User: The target is the chloroplast ATP synthase epsilon chain from Eustigmatophyceae: MLITTNILATNRTITNWKVKEAVLPTTTGELGILPNHSRLLTALDIGVLRIKAENNWVPIVVLDGIAEIKDNNLKIIVRQVEELSDIKIDIDQAKKELDETIENLAKSNKQNEKLLNTINLKRSLARFQALSFAQSNSN

The starting binder is a nanobody: QVQLQESGGGLVQPGGSLRLSCAASGSISSKNIVGWYRQAPGKQREPVAISLSPSFMLYAEPVKGRFTISRDNAQNKVYLQMNSLKPEDTAVYYCWLYNLDGAQNSWGQGTQVTVSS

How does it sit?

Model: Mostly against a helical stretch of the target. With both chains numbered sequentially, not by an antibody scheme, CDR2 covers target K95, L98, I102, L125 and F128. CDR3 lies along target L105, K114, L115, T118 and K122, while framework residues meet target E103 and A106. CDR1 touches target L121 and the loop at T27. All structures and outcomes here are computed, and none has been confirmed by experiment. Each trial is compared with the parent, the best design so far.

User: The first trial pairs K31R with Y98V. Binder K31 hydrogen-bonds to the backbone of target T27. Binder Y98 packs on target L105 and T118, and hydrogen-bonds to T118 and the K114 backbone. True or false: the variant is predicted to outperform the parent.

Model: True, and both edits carry forward. R31 keeps the backbone bond, touches target T28 and forms a salt bridge with target D45, despite lying near the positive K122. V98 retains only the packing on target L105. The salt bridge may outweigh the lost hydrogen bonds, but neither edit is tested alone.

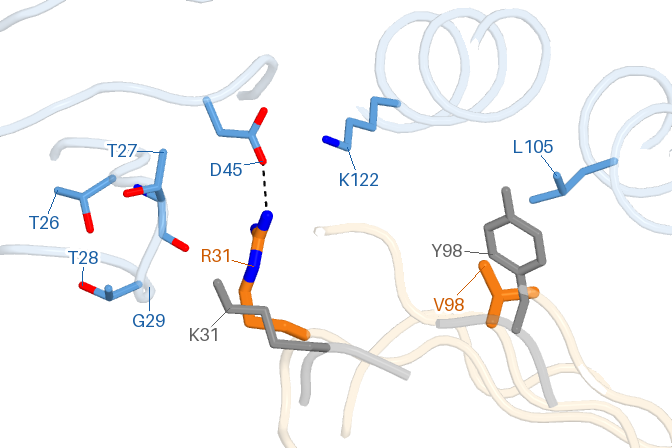
K31R and Y98V near target T27, D45, L105 and K122, with old side chains gray, new ones orange and target residues blue. Here and below, any dashes link polar atoms that lie close in one sampled model; the description keeps to bonds found in a majority of the models.

User: Now V98W with N105H. Binder V98 rests on target L105, and binder N105 hydrogen-bonds to that residue's backbone. Is predicted binding stronger or weaker?

Model: Much weaker, with no reliable pose to inspect. Two larger rings may crowd the helix around target L105, though either could be responsible.

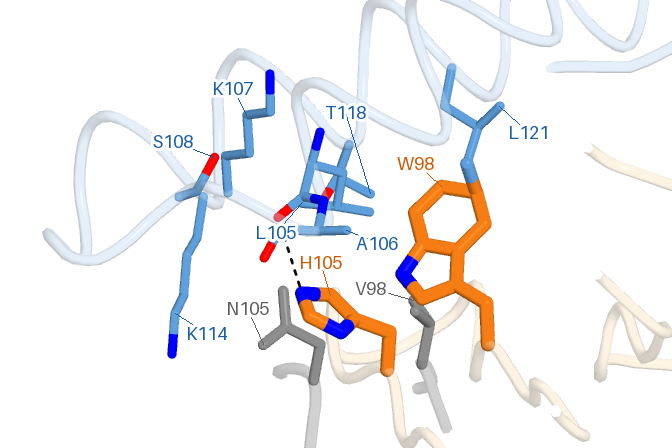
V98W and N105H near target L105, K114 and T118.

User: Binder L100, in CDR3, packs on target T118 and K122, and its backbone hydrogen-bonds to K122. Would the binder be expected to bind better or worse after L100Y?

Model: Neither; it should be similar, so the parent stays. Y100 keeps the contacts with target K122 and adds packing and a hydrogen bond to D45. It leaves target T118, however, and binder A103 comes off L115, so gains and losses may cancel.

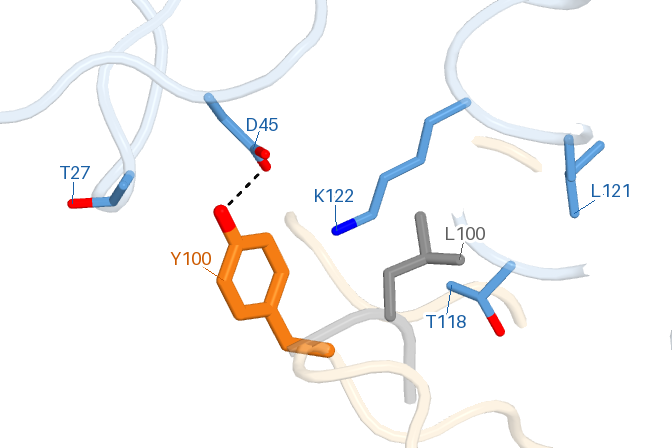
L100Y near target D45, T118 and K122.

User: Take that same leucine, against target T118 and K122. Does L100D cost us any predicted binding?

Model: Yes, binding is lost. D100 only grazes target K122, without the packing or the backbone bond. A short, charged side chain probably cannot cover this surface as leucine or tyrosine does, even with a lysine nearby.

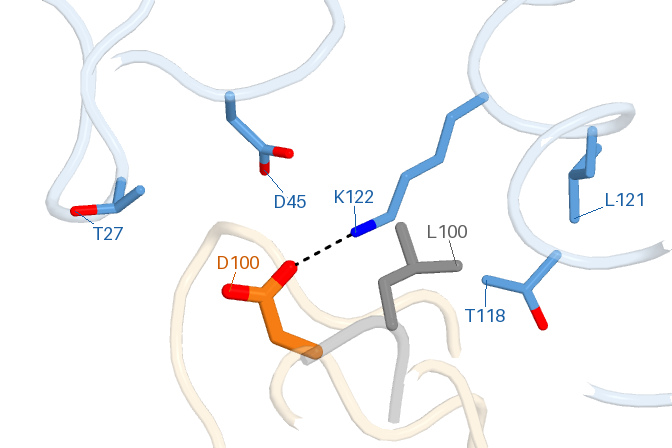
L100D near target D45, T118 and K122.

User: Next are R31F and F56Y. Binder R31 engages target T27, T28 and D45, while binder F56 now just brushes Q129. Would you expect them to destabilise the complex?

Model: Yes, it is predicted to be greatly destabilised, and no dependable pose emerges. Phenylalanine cannot form a salt bridge with target D45, a plausible cause, although F56Y may contribute.

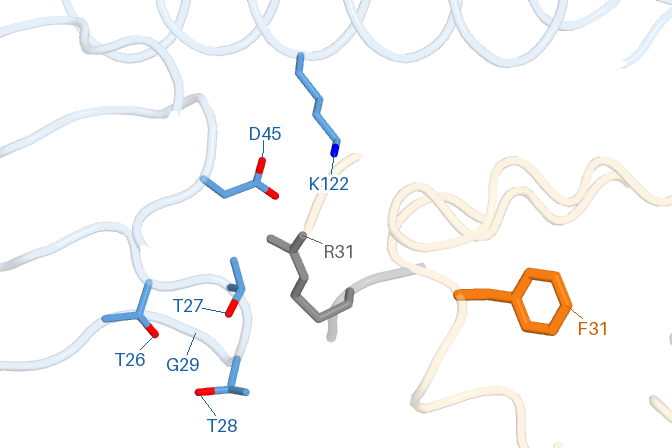
R31F overlaid on the parent's pose, near target T27, T28 and D45.

User: Binder I33, in CDR1, packs on target L121. True or false: I33N would outperform the parent in the predictions.

Model: False, it would underperform badly, and the binder finds no convincing placement. A polar amide is probably a poor partner for that leucine, which suggests this small hydrophobic contact matters.

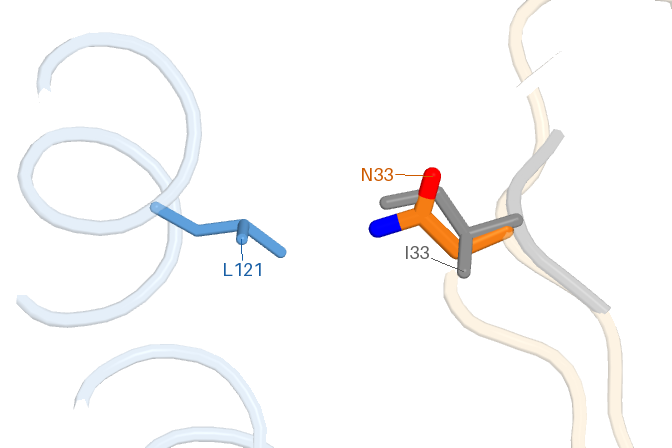
I33N overlaid on the parent's pose, beside target L121.

User: What about I33F with A103G? Binder I33 sits on target L121, and binder A103 on L115. Stronger or weaker, as modelled?

Model: Far weaker. F33 reaches target L121 and L125, but G103 makes only glancing contacts. Binder L52 also loses target I102 and L125, and binder W96 loses L105. The ring may push its neighbours off the helices, or glycine may loosen CDR3; this trial cannot separate the two.

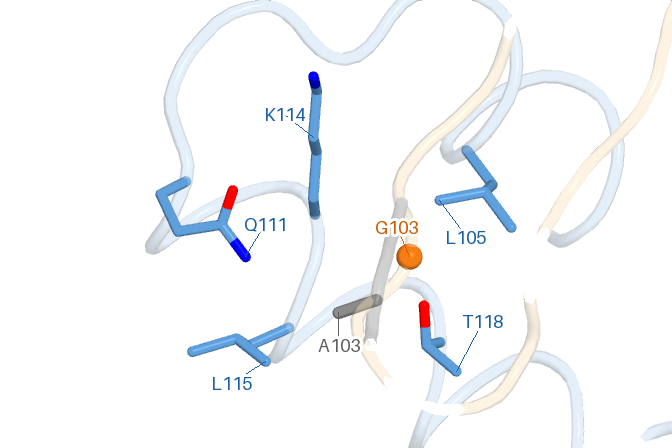
A103G near target K114, L115 and T118.

User: Binder L52, in CDR2, lies against target I102 and L125. Is predicted binding better or worse after L52Y?

Model: Much worse. Y52 keeps both partners and adds target L98. Elsewhere, though, binder Y37 leaves target A106, W96 leaves target L105, and the L100 backbone loses its bond to target K122. The larger ring seems to fit locally at the expense of the wider interface.

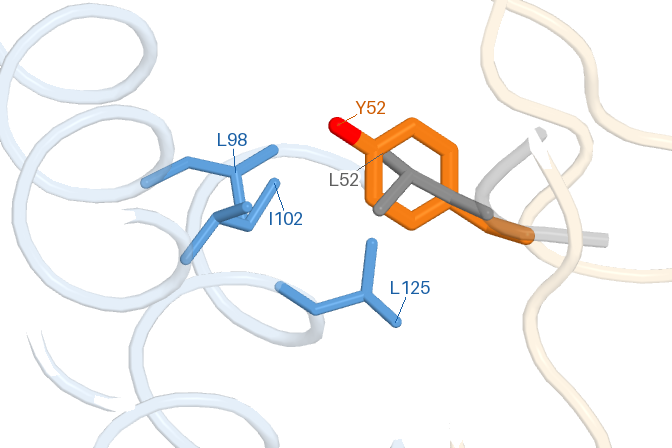
L52Y among target L98, I102 and L125.

User: Then L58Y with L100M. Binder L58 touches target K95, and binder L100 holds T118 and K122. Do these cost any predicted binding?

Model: Yes, a great deal, and the pose becomes uncertain. A rigid ring at 58 or a more flexible chain at 100 might fit poorly, but there are no trustworthy contacts to decide from.

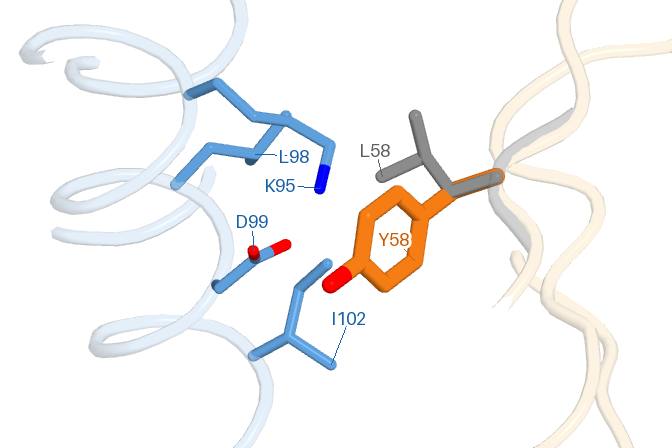
L58Y overlaid on the parent's pose, near target K95, L98 and D99.

User: Consider F56M with L100P. Binder F56 skims target Q129, while binder L100 packs on T118 and K122 and bonds to K122 through its backbone. Would you expect a less stable complex?

Model: Yes, probably far less stable, with no credible pose. Proline restricts the backbone and could reshape CDR3, though F56M cannot be cleared.

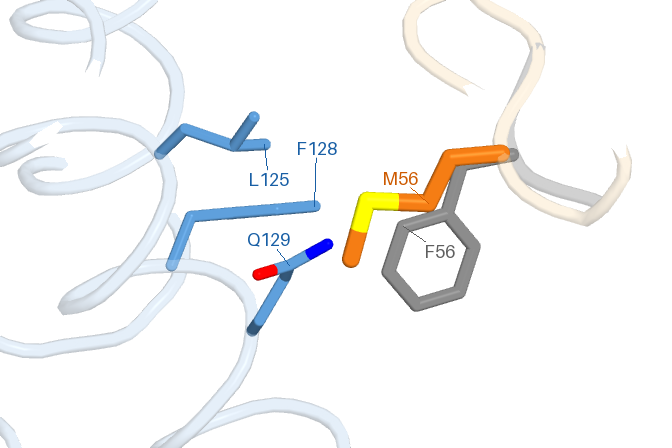
F56M overlaid on the parent's pose, near target L125, F128 and Q129.

User: Binder N105 hydrogen-bonds to the backbone of target L105. True or false: N105T is predicted to outperform the parent.

Model: True, and it becomes the new parent. T105 packs on target L105 and K114 and hydrogen-bonds to K114. The backbones of binder G102 and A103 also gain bonds to target Q111, although binder L52 slips off L125. Threonine offers both a methyl and a hydroxyl, which likely suits a spot where leucine adjoins lysine.

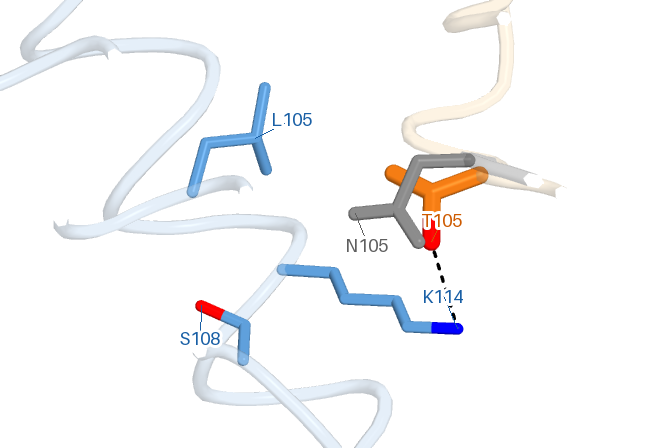
N105T near target L105, S108 and K114.

User: On this parent, take L58F with L100M. Binder L58 rests on target K95, and binder L100 packs on and bonds to K122. Should binding come out stronger or weaker?

Model: Much weaker in the prediction, with no settled pose. Both this trial and the one with L58Y combine an aromatic at 58 with methionine at 100, so the cause remains ambiguous.

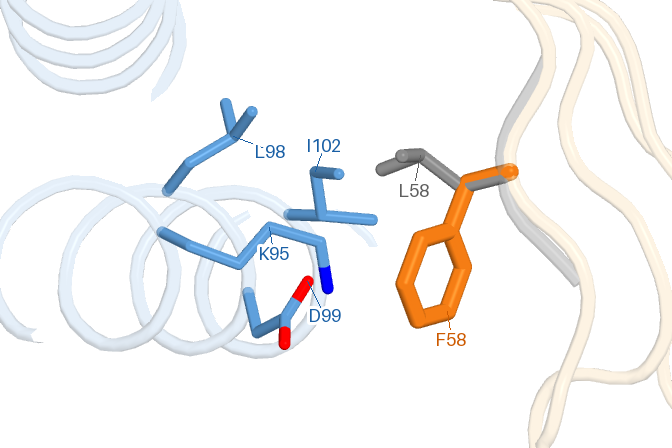
L58F overlaid on the parent's pose, near target K95, L98 and D99.

User: How about R31T with L100D? Binder R31 contacts target T27 and pairs with D45, and binder L100 lies on K122. Better or worse expected binding?

Model: Far worse, apparently, and no pose is well supported. L100D alone already hurts an earlier parent. Here it would put an acid near target D45 just as the arginine's balancing charge disappears, which may compound the damage.

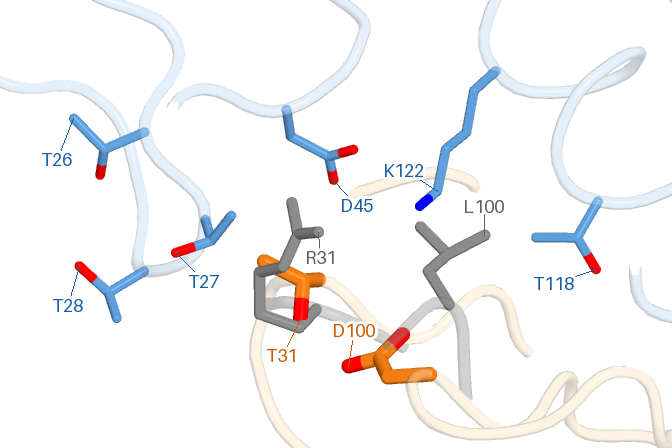
R31T and L100D overlaid on the parent's pose, near target T27, D45 and K122.

User: Now R31K with L52R. Binder R31 meets target T27 and D45, and binder L52 packs on I102. Is there a predicted cost?

Model: Yes, a large one, leaving no reliable pose. The starting design docks with lysine at 31, so suspicion leans toward L52R, which brings a charge to a hydrophobic patch. That edit is not isolated, however.

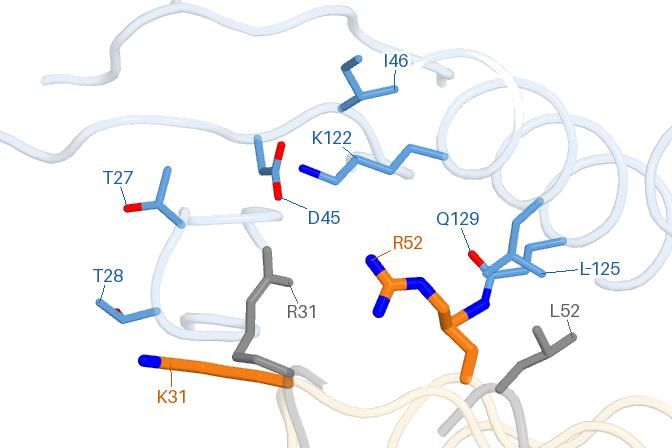
R31K and L52R near target T27, D45, K122 and L125.

User: Next, L52P with L100N. Binder L52 covers target I102, while binder L100 has its packing and backbone bond at K122. Would you expect these to destabilise the complex?

Model: Yes, severely, by the prediction. P52 touches target L125 instead, and N100 hardly reaches K122. Binder A103 leaves target L115 and T118, and binder T105 loses its bond to K114. CDR3 appears to loosen, as with the short, polar aspartate at 100, but proline may share the blame.

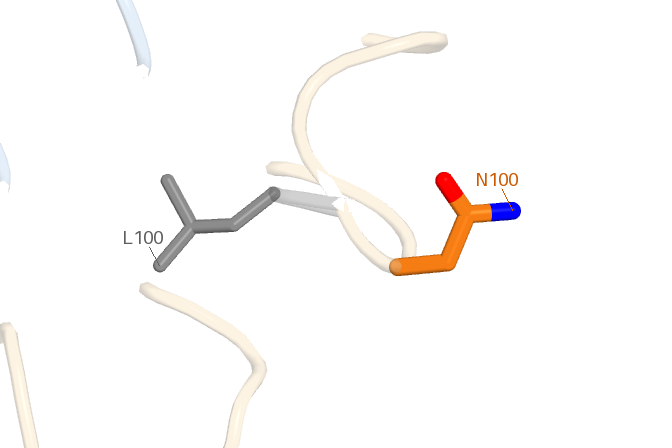
L100N, with the old binder laid onto the new pose.

User: Take L100I with D101F. Binder L100 contacts target K122, and binder D101 sits near the like-charged target D45. True or false: this variant is predicted to beat the parent.

Model: False, it falls far short. I100 keeps the contacts with target K122 and adds T118. F101 packs on target T27 and D45, while binder R31 loses its salt bridge and G102 its bond to target Q111. The ring may displace the arginine from its partner, though the edits are not tested separately.

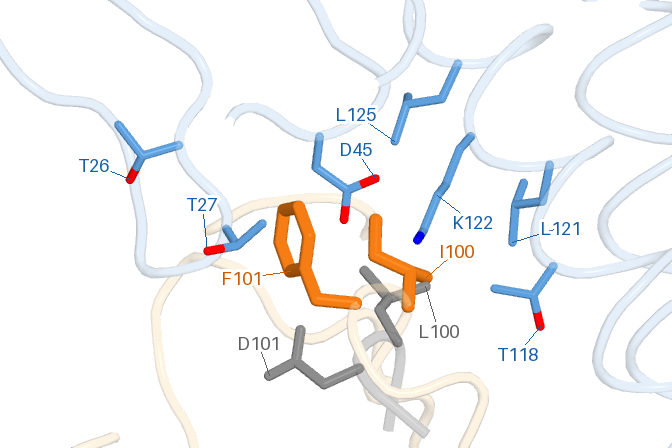
L100I and D101F near target T27, D45, T118 and K122.

User: And R31G with I33F? Binder R31 engages target T27 and D45, and binder I33 packs on L121. Stronger or weaker predicted binding?

Model: Much weaker, without a dependable pose. Glycine removes the side chain that pairs with target D45, and phenylalanine may be too bulky at 33. Either could upset CDR1.

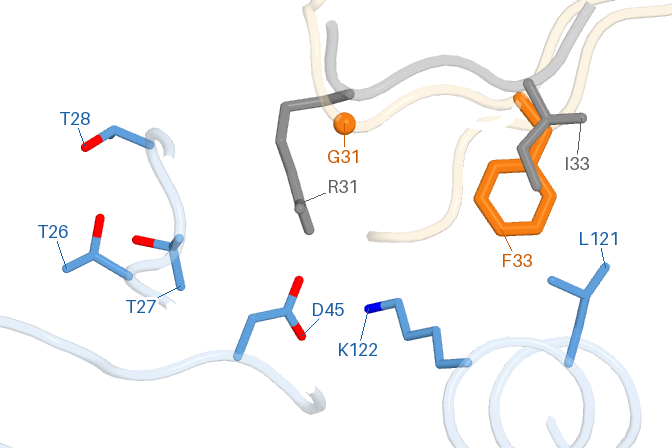
R31G and I33F near target T27, D45 and L121.

User: Now L58R with D101G. Binder L58 packs on target K95, and binder D101 lies close to the acidic D45. Would modelled binding be better or worse?

Model: Better, and both edits are kept. R58 still packs on target K95, despite their shared charge, and forms a salt bridge with D99. G101 makes no lasting contact, but the acid beside target D45 is gone. Binder L52 and F56 also gain packing on target L98. The new ion pair and the relieved repulsion could both help.

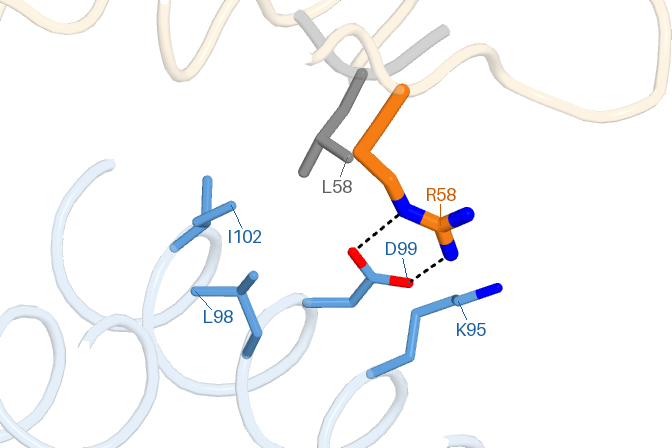
L58R near target K95, L98 and D99.

User: Which design is best overall?

Model: That one, carrying K31R, L58R, Y98V, D101G and N105T. It has a confidently modelled interface and is predicted to bind far better than the start.

Its sequence is: QVQLQESGGGLVQPGGSLRLSCAASGSISSRNIVGWYRQAPGKQREPVAISLSPSFMRYAEPVKGRFTISRDNAQNKVYLQMNSLKPEDTAVYYCWLVNLGGAQTSWGQGTQVTVSS

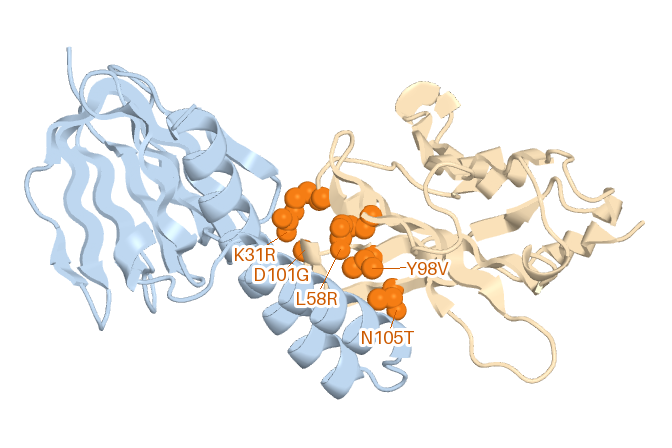
The whole final complex, with the target pale blue, the binder pale orange and side chains that differ from the start as orange spheres.

User: What does this target want from a binder?

Model: The predictions favor a snug hydrophobic centre with complementary charges at its edges. In the centre, binder I33 meets target L121, L52 covers target L98 and I102, and W96 spans target I102, L105 and A106, with V98 beside it. Binder Y37, P47, F56 and W107 extend that surface. Position 100 suits leucine, or equally tyrosine, against target K122, and 105 favors threonine against target L105 and K114.

At the edges, the predictions favor arginines at binder 31 and 58, facing target D45 and D99, along with glycine at 101, although each arrives with another edit.

They disfavor asparagine at 33, tyrosine at 52 and aspartate at 100, each tested alone. Paired edits also caution, less firmly, against replacing R31, adding prolines at 52 or 100, and placing aromatics at 33, 58 or 101. A side chain that gains contacts of its own can still weaken predicted binding when the rest of the interface gives way.